User: A lone arginine stands out among the largely nonpolar residues of a site on my target, a NIPSNAP family containing protein.

Target: MRVFQLRTYTLKTPEAAAQYAEIWYAHITSLKAFHIQTHGVFQPLAHERQVIALVSYPENADVPALGAAYMSSDAFRADMAGFDIAMIEKVEETLLGALPASPLQ

Starting nanobody: EVQLVESGGGLVQPGGSLRLSCAASGRILDDYSIGWFRQAPGKGRELVASIRWSTGKTYYPDSVEGRFTISRDNAKRMVYLQMNSLRAEDTAVYYCAALRKLNPLEPEVYWGQGTQVTVSS

Folding the sequences together gives this model.
Amino acid sequence: MRVFQLRTYTLKTPEAAAQYAEIWYAHITSLKAFHIQTHGVFQPLAHERQVIALVSYPENADVPALGAAYMSSDAFRADMAGFDIAMIEKVEETLLGALPASPLQ
Amino acid sequence: EVQLVESGGGLVQPGGSLRLSCAASGRILDDYSIGWFRQAPGKGRELVASIRWSTGKTYYPDSVEGRFTISRDNAKRMVYLQMNSLRAEDTAVYYCAALRKLNPLEPEVYWGQGTQVTVSS
Repeated sequence: MRVFQLRTYTLKTPEAAAQYAEIWYAHITSLKAFHIQTHGVFQPLAHERQVIALVSYPENADVPALGAAYMSSDAFRADMAGFDIAMIEKVEETLLGALPASPLQ
Repeated sequence: EVQLVESGGGLVQPGGSLRLSCAASGRILDDYSIGWFRQAPGKGRELVASIRWSTGKTYYPDSVEGRFTISRDNAKRMVYLQMNSLRAEDTAVYYCAALRKLNPLEPEVYWGQGTQVTVSS
């Protein structure tokens, strides 16, 4: 069973959030090389400074290590080109196991 | 800092085997995973195996699962990659890396210099 993770990015401005949301077109592809699947990318309807992504990792993955490898990759650097990473104010991460009733497994 | 030195690369025939070694020195590895990555010409680096230093828990992508085995020797600060049933597509420079995430925004990764593996008749 894959391990899911909800990632909530809070950006310093709504403009940075819109920019980061656009970066996720590239992130969806680049994450695949690290065996990280994207199940959805969202913007809260009541919060203009946030981007929320639901991703999953292989069952036996070392989640922090795989994240570090991805963030250190040339692909990540290319995705983030022209974007000031300091505009990401915080990232909240919640690891999740899929319940049996979940359509995502 | 962590310093990593790979060894054991070389030329091998298809179907053959090769064992790579990675010697780690410097800071204590308890919070790190050690990964083997490979980079073929014109391609990005690809994770092919990792091991959590503290627990010994391993991970392999589907492309190498069943053919590659990562292991560690805590006392010697060594990590090994046993590669069996090698194919031409496994030809690449293989890198050892020490990996951790300091916080959700701050990765810490140390890379070795790489060792060439060539699978050819």

How do they meet?

Model: The nanobody's CDR3 lies across the target helix from Pro64 to Ser72 and reaches the strands bearing Val91, Glu93 and that arginine, Arg7. CDR1 and CDR2 meet the target loop around Asp62. Numbering is sequential along each chain. Every structure, gain, loss and tie here is a computational estimate, not a measurement.

User: Does V109L enhance affinity over the start?

Model: No, predicted affinity is diminished. Val109 in CDR3 rests against target Ala68 and Ser72, whereas leucine only grazes them, and binder Leu99 loses target Ala69. The longer side chain may fit this helix less snugly.

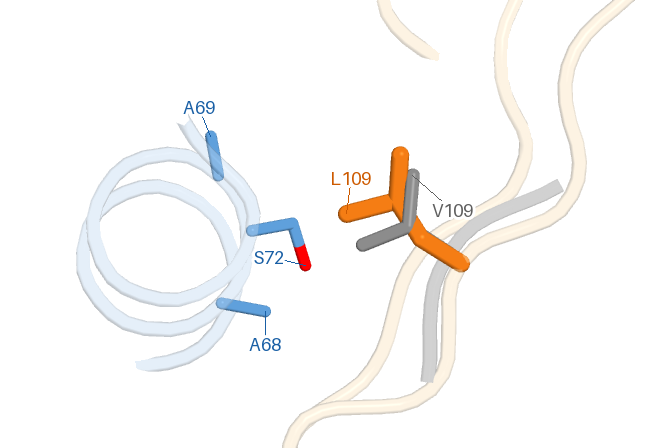
V109L beside target Ala68, Ala69 and Ser72, with the old side chain gray, the new one orange and target residues blue. In every panel, a dashed line is a polar contact in that particular model; the text follows the consensus of the predictions, so the two can differ.

User: Which binds more strongly, P104M or the start?

Model: The start is predicted to. Pro104 in CDR3 contacts target Val91 and Glu93, while methionine keeps only Glu93. The compact ring seems better suited to this strand.

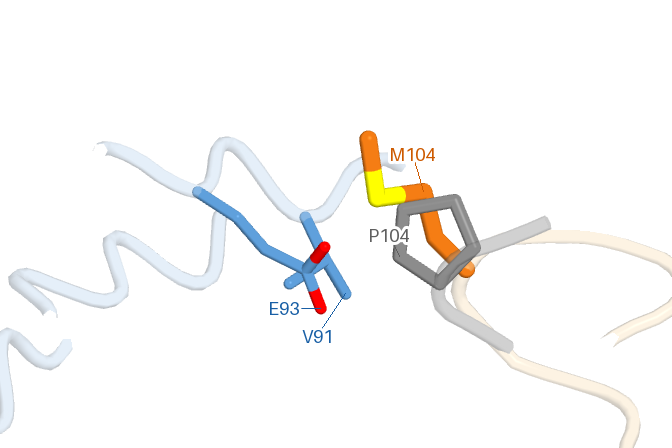
P104M with target Val91 and Glu93.

User: Which way does affinity move with T58I+P104V+E106G?

Model: Downward, by prediction. Binder positions 58 and 106 hardly engage the target in either form. Val104 merely brushes target Val91, which binder Leu105 also loses. Looser strand packing may be responsible, but this step isolates no replacement.

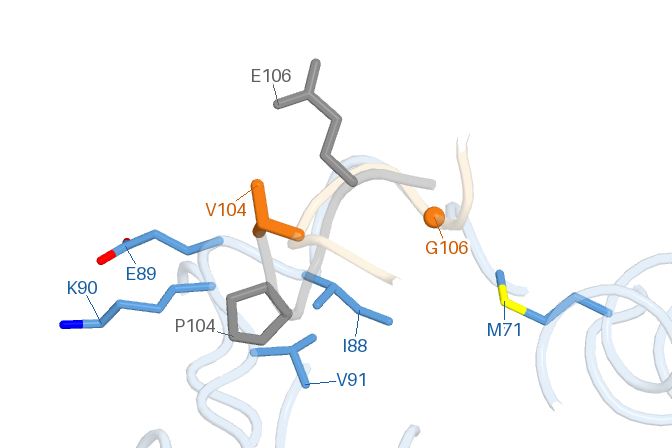
P104V and E106G near target Met71, Ile88 and Val91, with the old binder laid onto the new pose.

User: Say whether R100Y raises binding.

Model: It doesn't; it lowers predicted binding. Arg100 in CDR3 only skims target Ala68, and tyrosine finds no steady partner, so the contacts don't explain the drop.

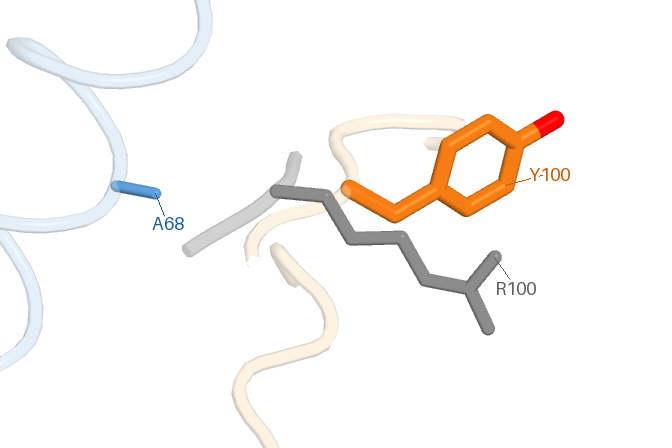
R100Y with target Ala68.

User: Is K101L worth synthesizing for tighter binding?

Model: Likely yes: predicted binding improves, making it the current lead. Lys101 in CDR3 forms a salt bridge with target Glu93 but sits near the positive Arg7. Leucine gives up the bridge and keeps the packing on target Pro64, Gly67 and Ala68, while binder Leu99 gains Ala68. Shedding repulsion while retaining nonpolar bulk probably outweighs the lost ion pair.

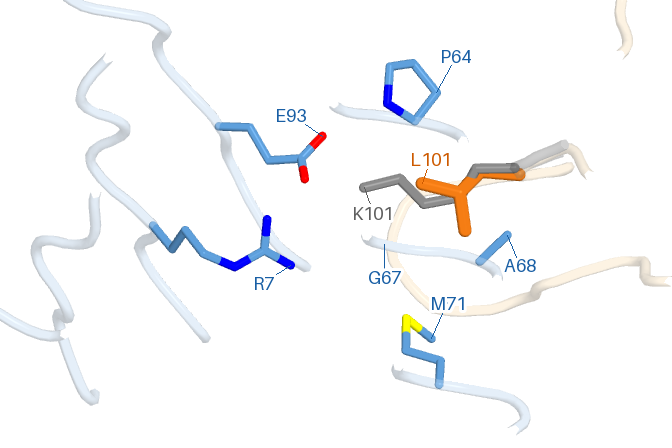
K101L among target Arg7, Pro64, Gly67, Ala68 and Glu93.

User: Can I order Y59V without worrying about losing binding?

Model: No, binding is expected to drop. Like Tyr59 in CDR2, valine contacts target Pro58 and Ala61. Elsewhere, binder Leu99 loses target Ala68 and binder Leu101 loses Gly67, despite gains including a salt bridge from binder Arg52 to target Asp62. A smaller residue may change how the nanobody sits.

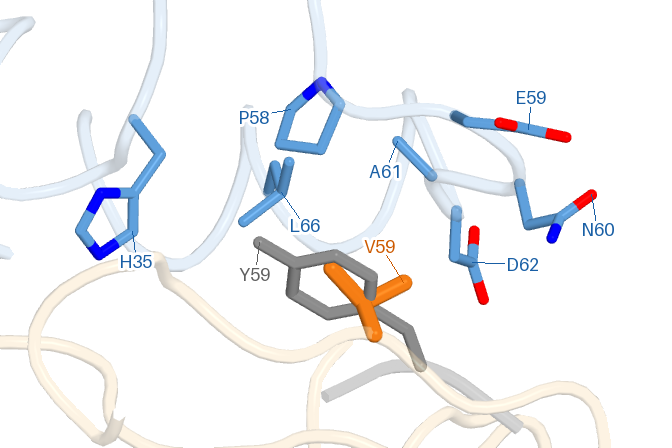
Y59V near target His35, Pro58 and Ala61.

User: Does Y59F+L99F+L101W show enhanced affinity over the current lead?

Model: No, computed affinity is greatly diminished. The lead's Tyr59 rests on the target loop and both leucines on the helix, but the variant cannot be placed reliably. Aromatic bulk may crowd the helix, though no single replacement can be blamed.

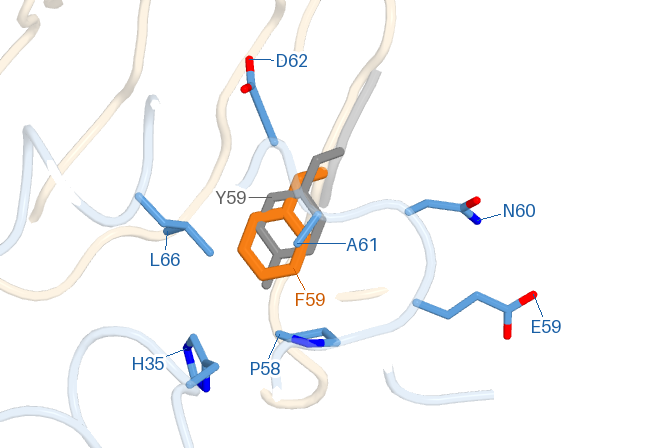
Y59F with target His35, Pro58 and Ala61.

User: Rank S50T against the current lead.

Model: The variant appears stronger in the prediction and is carried forward. Ser50 in CDR2 lightly touches target Asp62, and threonine also brushes Ala65. Target Asn60 trades binder Lys57 for Tyr59, and binder Leu99 loses Ala68. The added methyl might fill a small gap, but these contacts offer little explanation.

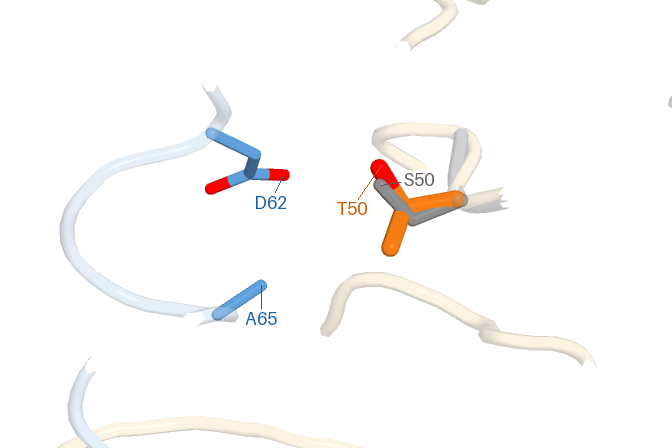
S50T beside target Asp62 and Ala65.

User: Which direction does affinity take with L105M?

Model: Predicted affinity stays about put, so the lead keeps leucine. Leu105 in CDR3 contacts target Ile88 and Val91, and methionine adds Tyr9, Met71 and Ile85. Reaching more of a hydrophobic patch need not bring a gain.

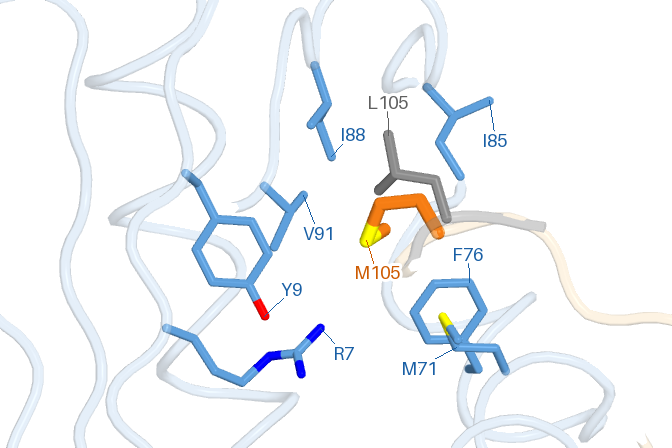
L105M among target Tyr9, Met71, Ile85, Ile88 and Val91.

User: Say whether L101S raises binding.

Model: It doesn't; modelled binding falls sharply. In the current lead, Leu101 covers target Pro64, Gly67, Ala68 and Met71, while serine reaches only Pro64. Both are uncharged, so this position apparently needs nonpolar bulk as well.

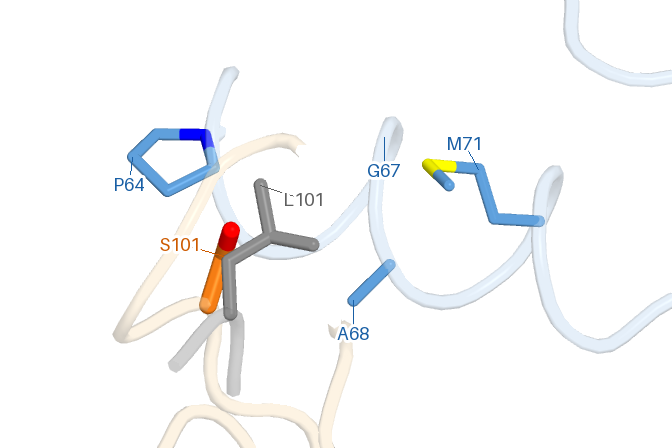
L101S against target Pro64, Gly67, Ala68 and Met71.

User: Is L102K+N103G+L105M worth making if I want tighter binding?

Model: Likely yes: it is predicted to bind better and becomes the current lead. Binder positions 102 and 103 have no steady target contact before or after. Met105 keeps target Val91 and exchanges Ile88 for Tyr9, Met71 and Phe76. The backbone of binder Pro104 gains a hydrogen bond to target Arg7, and binder Leu99 regains Ala68. Since L105M alone is neutral, its neighbours may help by reshaping the loop.

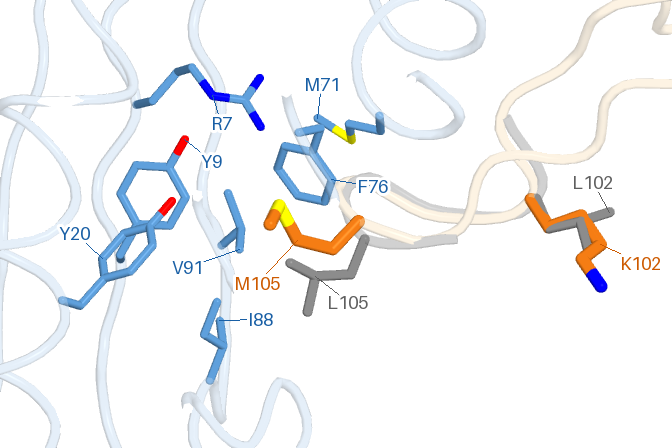
L105M and L102K with target Arg7, Tyr9, Met71, Phe76 and Val91.

User: Can I order Y59M+M105L+P107Y without risking binding?

Model: No, predicted binding drops steeply. Binder Met59 adds target Asn60 and Leu66, and binder Tyr107 adds Ser72 and a hydrogen bond to the Met71 backbone. The framework gains contacts too. However, Leu105 retreats to target Ile88 and Val91, the Arg7 bond disappears, and binder Leu99 and Leu101 lose some helix packing. The additions seem unable to offset a disturbed CDR3.

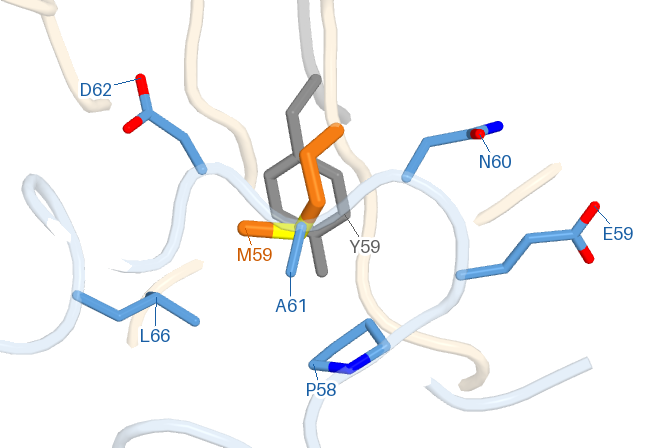
Y59M near target Pro58, Asn60, Ala61 and Leu66.

User: Does T50S+R100K+L101S enhance affinity?

Model: No, computed affinity is diminished. Binder Ser50 loses threonine's light contacts, Lys100 skims target Ala68 as arginine does, and Ser101 holds only target Pro64. Binder Met105 also loses target Tyr9. This fits the earlier serine step, though the effects here are not separable.

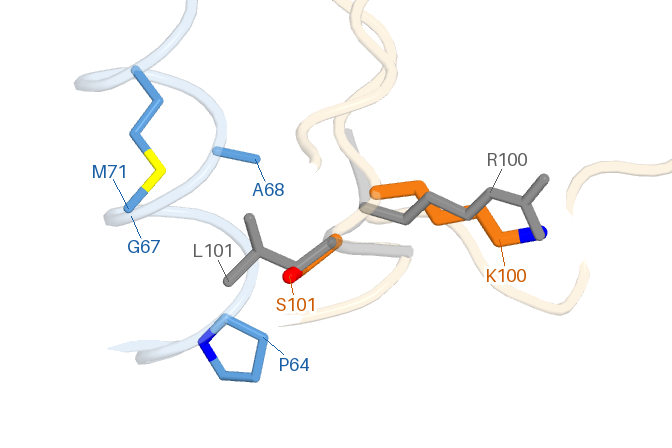
L101S and R100K with target Pro64, Gly67, Ala68 and Met71.

User: Which binds more strongly, Y59F alone or the current lead?

Model: Neither; they look equivalent in the prediction, and tyrosine stays. Phenylalanine keeps target Pro58 and Ala61 and adds Asn60, suggesting the hydroxyl is dispensable. Some CDR3 contacts lapse, including the bond to target Arg7, so that bond may not be essential.

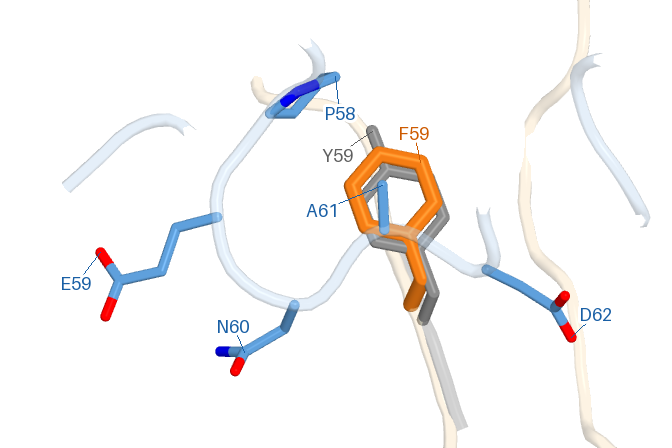
Y59F beside target Pro58, Asn60 and Ala61.

User: Where does affinity go with M105F?

Model: Far downward, as modelled. Phenylalanine contacts target Ile88 and Val91 but misses Tyr9, Met71 and Phe76, which methionine reaches. Leucine has the same partners as phenylalanine yet ties with methionine in an earlier lead, so the rigid ring's shape may be the trouble.

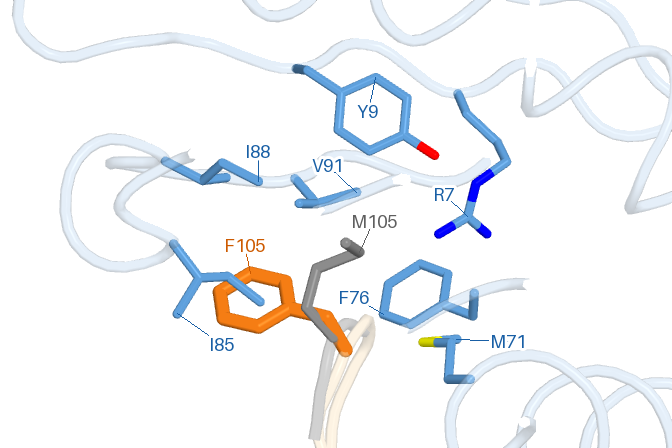
M105F among target Tyr9, Met71, Phe76, Ile88 and Val91.

User: Say whether S33N+T50V+L101P raises binding.

Model: It doesn't; predicted binding is much lower. Binder Ser33's hydrogen bond to target Asp62 gives way to asparagine packing on Ala65, which binder Val50 only grazes. Pro101 scarcely meets the helix that leucine covers, and binder Leu99 loses target Ala65 and Ala68. Any of these losses could contribute.

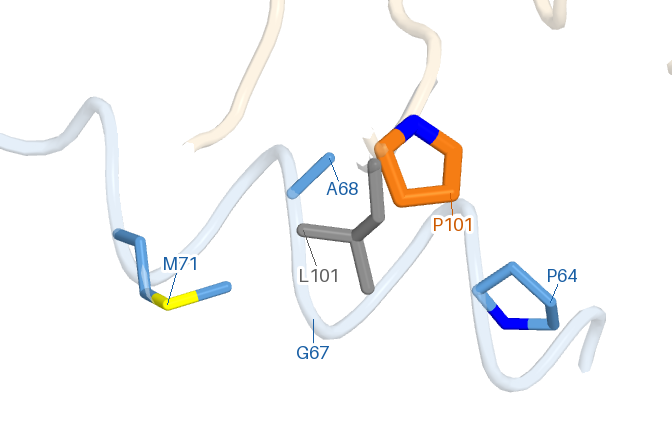
L101P with target Pro64, Gly67, Ala68 and Met71.

User: Is P104N worth synthesizing for a tighter binder?

Model: No, it is predicted to bind far worse. Asparagine keeps target Val91 and Glu93 and hydrogen-bonds to the Val91 backbone, but the Arg7 bond goes and binder Met105 loses target Phe76. Since methionine also fares poorly at 104, proline's backbone restraint probably matters.

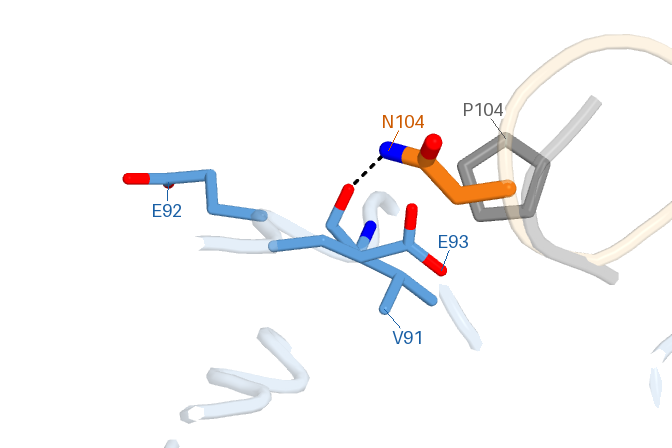
P104N along target Val91, Glu92 and Glu93.

User: Can I order Y59R+L99Q+V109I and count on keeping binding?

Model: No, a large drop is expected. The lead's Tyr59 lies on target Pro58 and Ala61, with binder Leu99 and Val109 around target Ala68. The variant has no trustworthy placement, so a mismatch between polar side chains and nonpolar surfaces is only a guess.

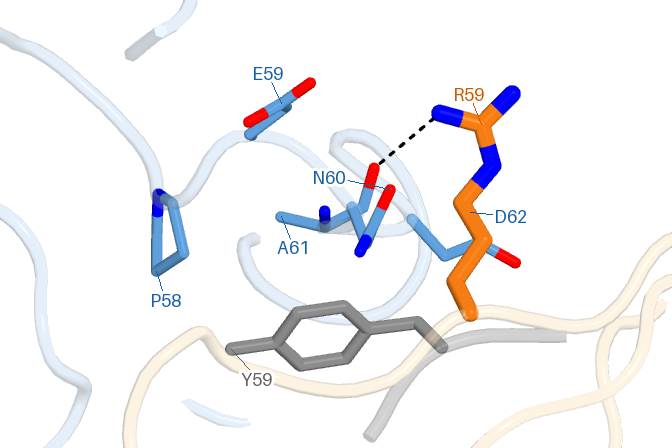
Y59R near target Pro58, Ala61 and Asp62.

User: Which design comes out best overall?

Model: The one carrying S50T+K101L+L102K+N103G+L105M. It is predicted to bind far better than the start, with a confidently modelled interface.

Its sequence: EVQLVESGGGLVQPGGSLRLSCAASGRILDDYSIGWFRQAPGKGRELVATIRWSTGKTYYPDSVEGRFTISRDNAKRMVYLQMNSLRAEDTAVYYCAALRLKGPMEPEVYWGQGTQVTVSS

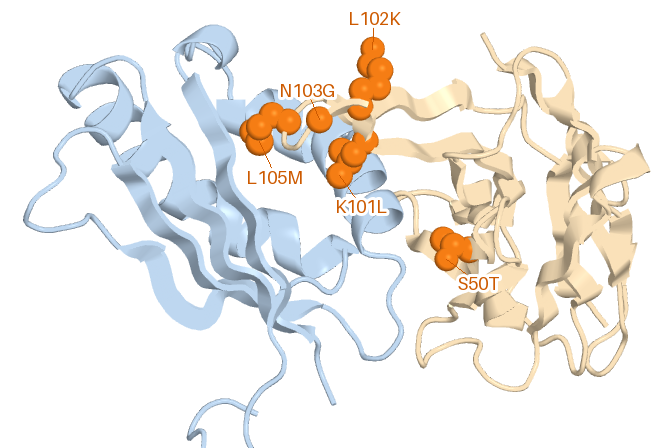
The final complex, with the target pale blue, the binder pale orange and side chains that differ from the start as orange spheres.

User: What does this target want from a binder?

Model: The predictions favor moderately sized nonpolar side chains against its alanine-rich helix: leucine at binder position 101, supported by Leu99, Pro107 and Val109, with framework Phe37 alongside. They favor binder Pro104 against the strands and a flexible Met105 reaching target Tyr9, Met71 and Phe76, the methionine coming out ahead only together with binder Lys102 and Gly103. At the target loop, the preferred binder has Ser33 bonding to target Asp62, threonine at 50 and an aromatic ring at 59.

They disfavor lysine near target Arg7 at position 101, shrinking that position to serine, replacing binder Pro104, and putting tyrosine at 100, phenylalanine at 105 or leucine at 109. Extra contacts alone are a poor guide, and a well-seated CDR3 appears to count for more.